The target was a META domain-containing protein from Lutimonas.

Target sequence (possibly one domain of the protein): MKYLLFVLTLALTTMNPDKEGSELMKEWKVIKIKGVEKLSSSPTIEFQKEDSKAGGFAGCNNYFSTYKLSGNTLSFGNTGSTRKMCPDMSVENAFLNLLPRIARYEIVKKELYLYDQTDEILITAISQ

Starting nanobody binder, numbered sequentially rather than by an antibody scheme: EVQLVESGGGLVQAGGSLRLSCVASGITLSKFFVAWYRQPPGNERDWVATIRKEILDYADSVKGRFTVSRDNAKNTLYLQMNSLEPEDTATYYCWDFTKDIWGQGTLVTVSS

Predicted structure:
């Protein structure tokens, strides 16, 4: 009986369409990037619901983009950035190269997983 | 009704200083991302300075000479420009990330 009520509570949480994507609408700190063994800097991602804007720190420069969201489907539009040069551009280059490949997201507790169309994890982030 | 209005531009001699202001109306300036850009005559718009949350960042060409700041009570973004050089001559624009809007610009002319 106790476990049935727990399942119903979880289902009610996931069936609130007016709050779709609301857990995504915060700042995320990137902790893993596909193909990068160690992060010398930590990119960030913040999603703004108004006008579907996204942006943050890419590892050297600030970046800004748009997104489309439908359920767990997520894609980024054209991305712009500031034009500063840093001694190590490798994290920023890896991060920005992966953004256009993102096709889906999943949030588990405080962790954000960003996937491509084949369900490969491209980026892992934590909420701030 | 929503707009950003830059002011404080003008003619100044090399080595001089100016303080630019950008007043937002109809919106609250983005608490996440606001910036200054400039467009030199005959050239593309270039990034100058950013406030992202509480982090300040500058283009290499202005670092150490320019200071960006904001006053939330006045809904205003500032650019303090010191040690001005002729290559700083441009129309200066502020930009709000959340609304993706630009001001009309304020012209800064630095004479040698």
């Amino acid at each position: 009986m106790k476990y049935l009520l727990f399942v119903l509570t979880l289902a009610l949480t996931t069936m609130n369409p007016d709050k779709e994507g609301s857990e995504l609408m915060k700042e995320w700190k990137v902790i893993k990037i596909k193909g990068v063994e160690k992060l010398s800097s930590s990119p960030t991602i913040e999603f703004q619901k108004e006008d579907s804007k996204a942006g943050g720190f890419a590892g050297c420069n600030n970046y800004f983009s748009t997104y489309k969201l439908s359920g767990n489907t997520l894609s980024f539009g054209n991305t712009g950035s500031t034009r500063k040069m840093c001694p190590d551009m490798s994290v920023e280059n890896a991060f920005l190269n992966l953004l256009p490949r993102i096709a889906r997201y999943e949030i588990v507790k405080k962790e954000l997983y960003l996937y491509d169309q084949t369900d490969e994890i491209l980026i892992t982030a934590i909420s701030q | 009704e929503v707009q950003l209005v830059e002011s404080g531009g003008g003619l100044v001699q090399a080595g001089g200083s100016l303080r630019l202001s950008c007043v937002a109306s109809g919106i609250t300036l983005s608490k996440f991302f606001v910036a200054w850009y400039r467009q030199p005559p005959g050239n593309e718009r270039d990034w100058v300075a950013t406030i992202r949350k509480e982090i300040l960042d500058y283009a290499d060409s202005v670092k150490g000479r320019f200071t960006v700041s904001r006053d939330n009570a006045k809904n205003t973004l500032y650019l303090q420009m010191n040690s001005l050089e002729p290559e700083d001559t441009a129309t200066y624009y502020c930009w709000d990330f959340t609304k993706d809007i630009w001001g009309q610009g304020t012209l800064v002319t630095v004479s040698s």

All structures and changes in binding described here were computational predictions, not laboratory measurements.

The first mutant, F97->I in the binder's CDR3, gave a large predicted loss against the starting design. F97 had rested against target K53, A54 and F64, whereas the mutant could not be placed reliably on the target. A smaller, branched side chain probably could not cover this surface as the flat ring had.

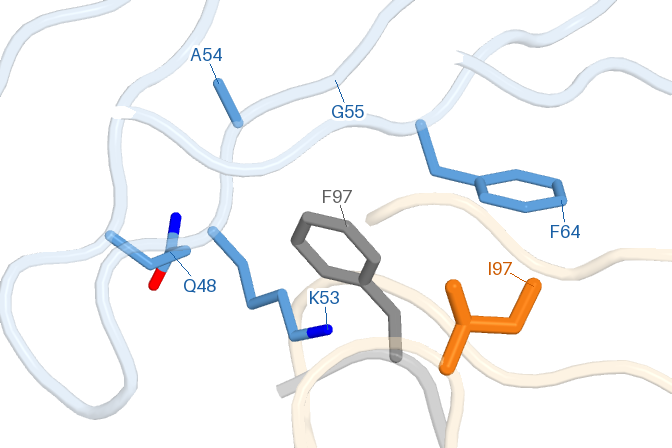
Binder replacement F97->I near target K53, A54 and F64, with the old side chain in gray, the new one in orange and target residues in blue. Here and below, any dashes link polar atoms that lie close in one sampled model; only those that persist from model to model count as bonds in the text.

With F33->V in CDR1, predicted affinity fell. Binder F33 had lain against target N62 and F64, and valine may have been too short to reach them, although the modelled complex was too uncertain to show this.

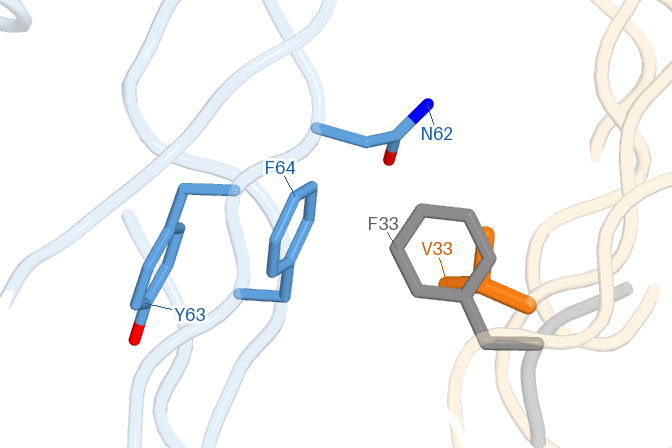
F33->V beside target N62, Y63 and F64.

T98->N in CDR3 left predicted affinity essentially unchanged. The threonine had only grazed target Q48, E50, D51 and K53. Asparagine formed a hydrogen bond to target E50, but binder K99 lost its salt bridge to that residue, and the effects may have cancelled. The starting design remained the running best.

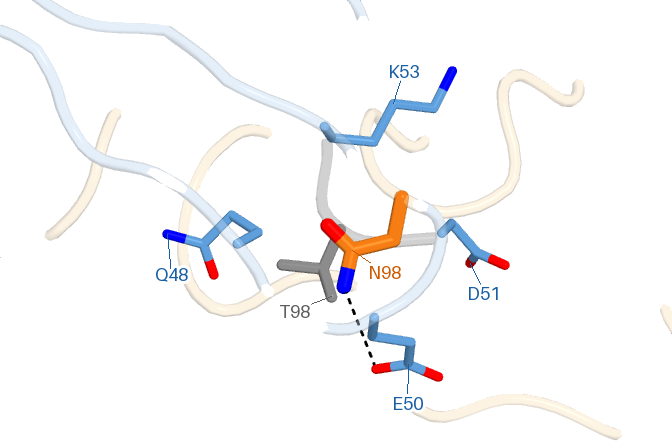
T98->N among target Q48, E50, D51 and K53.

D100->T, also in CDR3, produced a predicted loss. The aspartate's salt bridge to target K53 became a hydrogen bond, suggesting that a neutral hydroxyl was a poorer partner for the lysine than a negative charge.

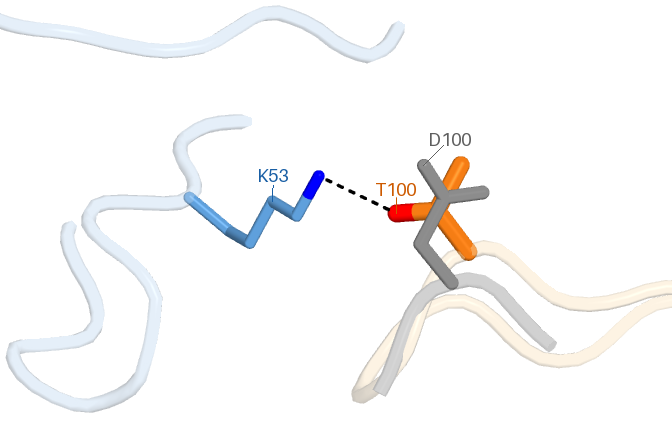
D100->T next to target K53.

Predicted affinity fell sharply with R52->S in CDR2. The arginine had reached across target G56 and F57 and hydrogen-bonded to target N62. No dependable binding arrangement emerged for the mutant, plausibly because serine had neither the length nor the charged tip of arginine.

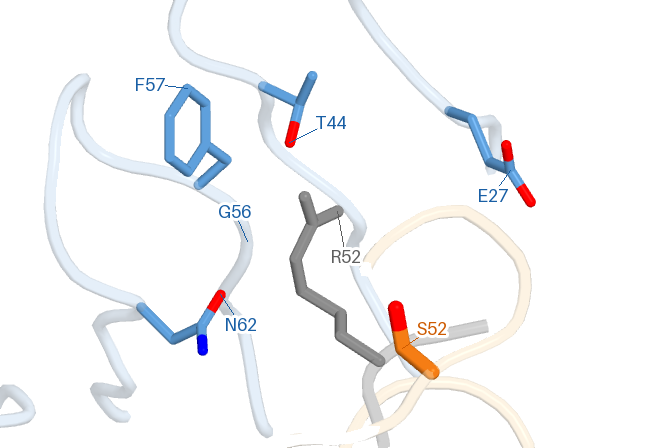
R52->S with target E27, T44, G56, F57 and N62.

L56->P in CDR2 brought a predicted gain, and this mutant became the running best. Neither leucine nor proline touched the target consistently, although binder framework residue W47 gained a contact with target R83. Proline restricts the backbone and may have steadied the loop, but the local contacts did not explain the result.

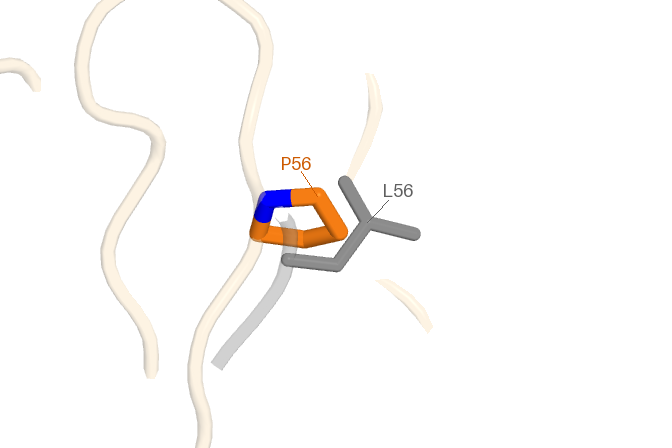
L56->P, with no target residue near enough to be drawn.

Predicted affinity rose with T98->Q in CDR3, which was carried forward alongside P56. In the running best, T98 had leaned on target E50; glutamine instead made hydrogen bonds to the backbone of E50 and to target D51. Being one methylene longer than the asparagine tried earlier, it probably placed its amide better against this acidic loop.

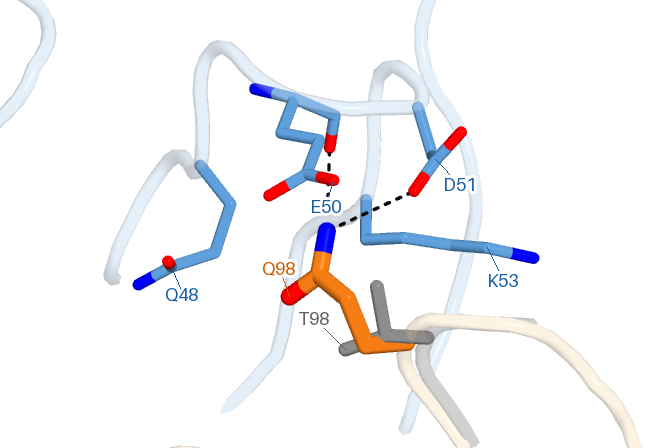
T98->Q among target Q48, E50, D51 and K53.

The CDR1 replacement F33->L led to a predicted loss. The ring had contacted target N62, Y63 and F64, while leucine only brushed N62 and F64. Binder R52 gained contact with target F57, but binder F32 and F97 parted from target A54 and S65, respectively. Hydrophobic character alone seemed insufficient at this position.

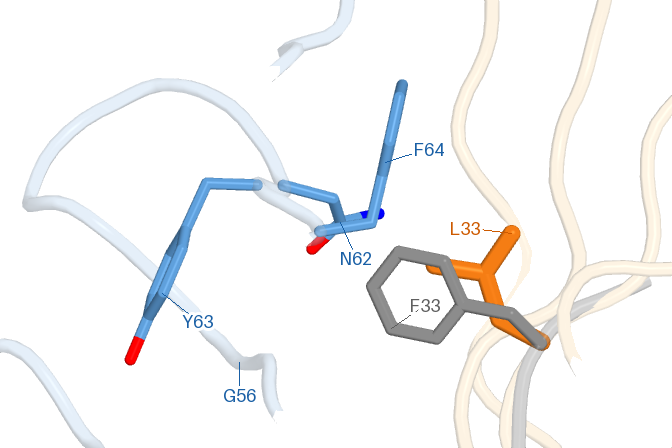
F33->L near target G56, N62, Y63 and F64.

For F33->N, the predicted loss was large. The mutant had no trustworthy modelled position on the target. A small polar amide was presumably a poor substitute for the broad face that phenylalanine had presented to target N62, Y63 and F64.

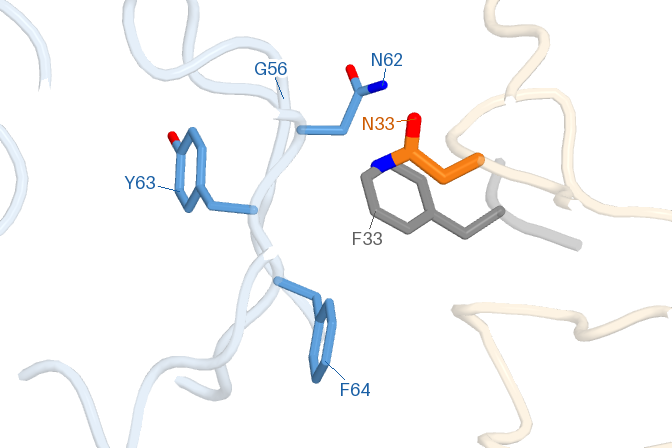
F33->N near target G56, N62, Y63 and F64.

F32->I in CDR1 raised predicted affinity and joined P56 and Q98 in the running best. Isoleucine kept the ring's contacts with target E46, Q48 and A54 but gave up G55. Binder F33 now reached target T82, and binder R52 traded its hydrogen bond to target N62 for a salt bridge with target E46. Binder W47 lost contact with target R83, and binder K53 no longer pressed against E46. The more compact side chain may have let the neighbouring loops settle more favorably.

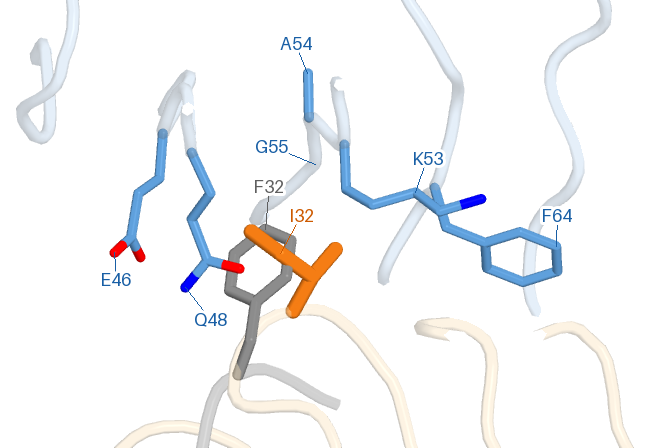
F32->I with target E46, Q48, K53, A54, G55 and F64.

A large predicted loss followed D57->S in CDR2. The aspartate had lain against target K84 and formed a salt bridge with it. Serine hydrogen-bonded to target N62 instead, and binder I32 lost contact with target E46. The new bond apparently could not make up for the missing charge pair.

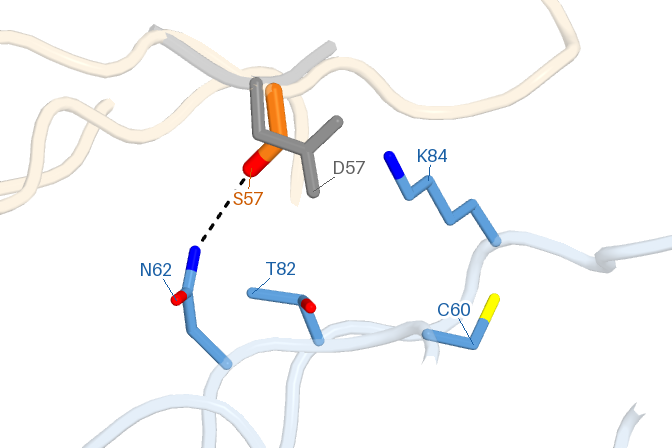
D57->S near target C60, N62, T82 and K84.

With F97->L in CDR3, predicted affinity dropped steeply. Phenylalanine had spanned target K53, F64 and S65, of which leucine retained only F64. Binder Q98 also lost its hydrogen bond to the backbone of target E50, while binder D46 gained a salt bridge with target R83. Together with the isoleucine mutant, this suggested that the site needed the breadth of an aromatic ring.

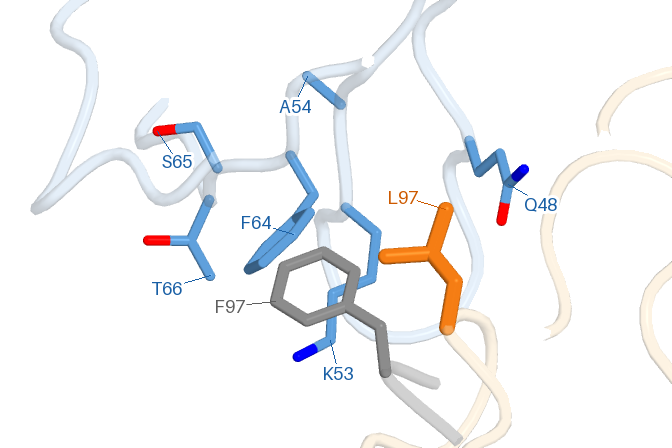
F97->L with target Q48, K53, A54, F64, S65 and T66.

Y58->D in CDR2 made no appreciable difference to predicted affinity and was not retained. Both side chains made only glancing contact with target K84, so the added charge found no salt bridge there. Binder D60 came to touch K84 and hydrogen-bond to the backbone of target M85, without evident benefit.

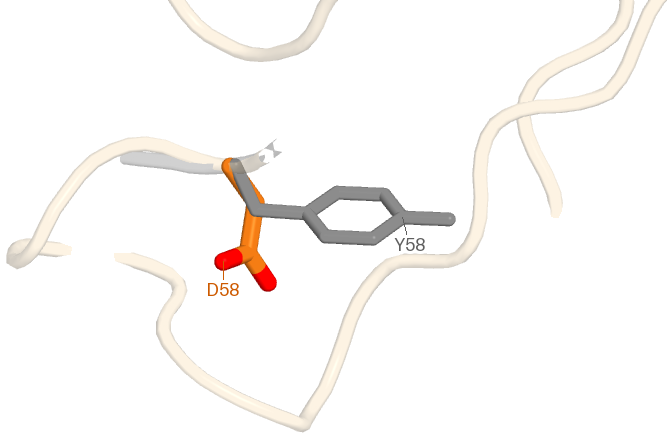
Y58->D, with no target residue within drawing range.

F33->L in CDR1, repeated on the running best that now carried I32, gave a large predicted loss. Contacts with target N62, F64 and T82 dwindled to faint ones with N62 and F64. Binder I32 lost target E46 and A54, and binder R52 lost its salt bridge to E46. Binder W47, R52 and K99 gained interactions with target R83, N62 and E50, respectively, but these apparently did not compensate. The ring at position 33 may have mattered more once its neighbour was smaller.

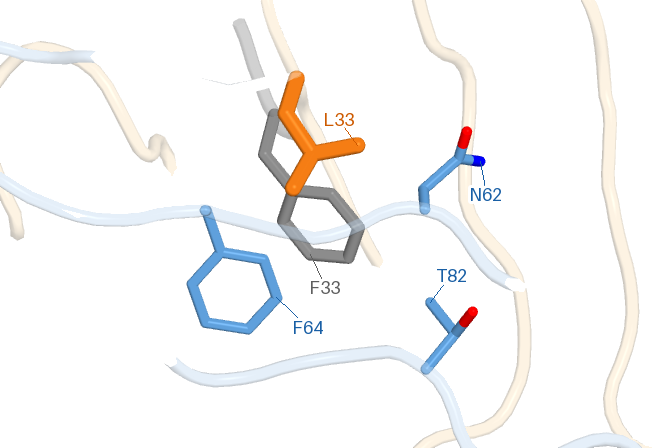
F33->L beside target N62, F64 and T82.

Predicted affinity held steady with W95->Y in CDR3, and the running best kept its tryptophan. Both residues sat against target F64, and binder Q98 added a hydrogen bond to target Q48 in the mutant. Either aromatic ring seemed adequate for this contact.

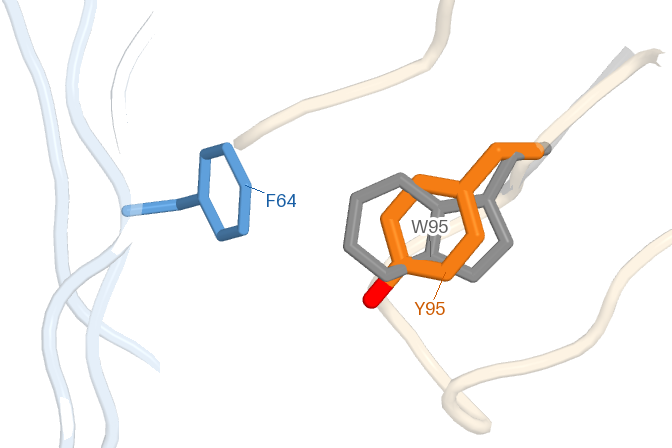
W95->Y next to target F64.

I32->A in CDR1 caused a large predicted loss. Isoleucine had nestled against target E46, Q48 and A54, and the alanine mutant could not be positioned with confidence. Although this site had accepted a residue smaller than phenylalanine, a methyl group probably left too much of it unfilled.

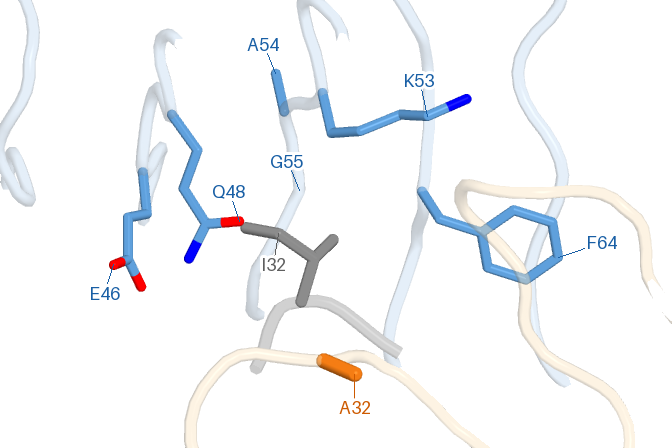
I32->A near target E46, Q48 and A54, with the mutant laid onto the earlier design's pose.

The best design overall combined F32->I, L56->P and T98->Q. It showed a large predicted gain over the starting design, and its interface was modelled with confidence.

Final sequence: EVQLVESGGGLVQAGGSLRLSCVASGITLSKIFVAWYRQPPGNERDWVATIRKEIPDYADSVKGRFTVSRDNAKNTLYLQMNSLEPEDTATYYCWDFQKDIWGQGTLVTVSS

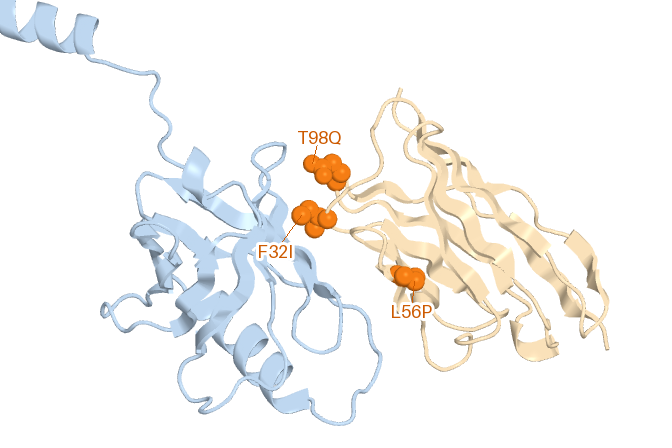
The whole final complex, with the target in pale blue, the binder in pale orange and side chains that differ from the start as orange spheres.

For this target, the predictions favored aromatic residues around target F64: phenylalanine at binder positions 33 and 97, and tryptophan or tyrosine at 95. At binder position 32, facing target E46, Q48 and A54, they favored a medium-sized hydrophobic residue, with isoleucine ahead of phenylalanine and far ahead of alanine. Glutamine at binder position 98 suited the target's E50 and D51 loop, and proline was preferred to leucine at position 56 despite making no consistent contact.

The predictions also favored complementary charges around these contacts. In the final model, binder R52 and K53 paired with target E27 and E46, binder D57 with target K84, and binder K99 with target D51, although binder K53 and K99 were never varied. Aspartate was also preferred at binder position 100, which had paired with target K53 in the starting design. The changes to avoid, by prediction, were aliphatic or small polar residues in place of binder F33, aliphatic residues in place of F97, alanine at 32, and short neutral side chains in place of R52, D57 or D100.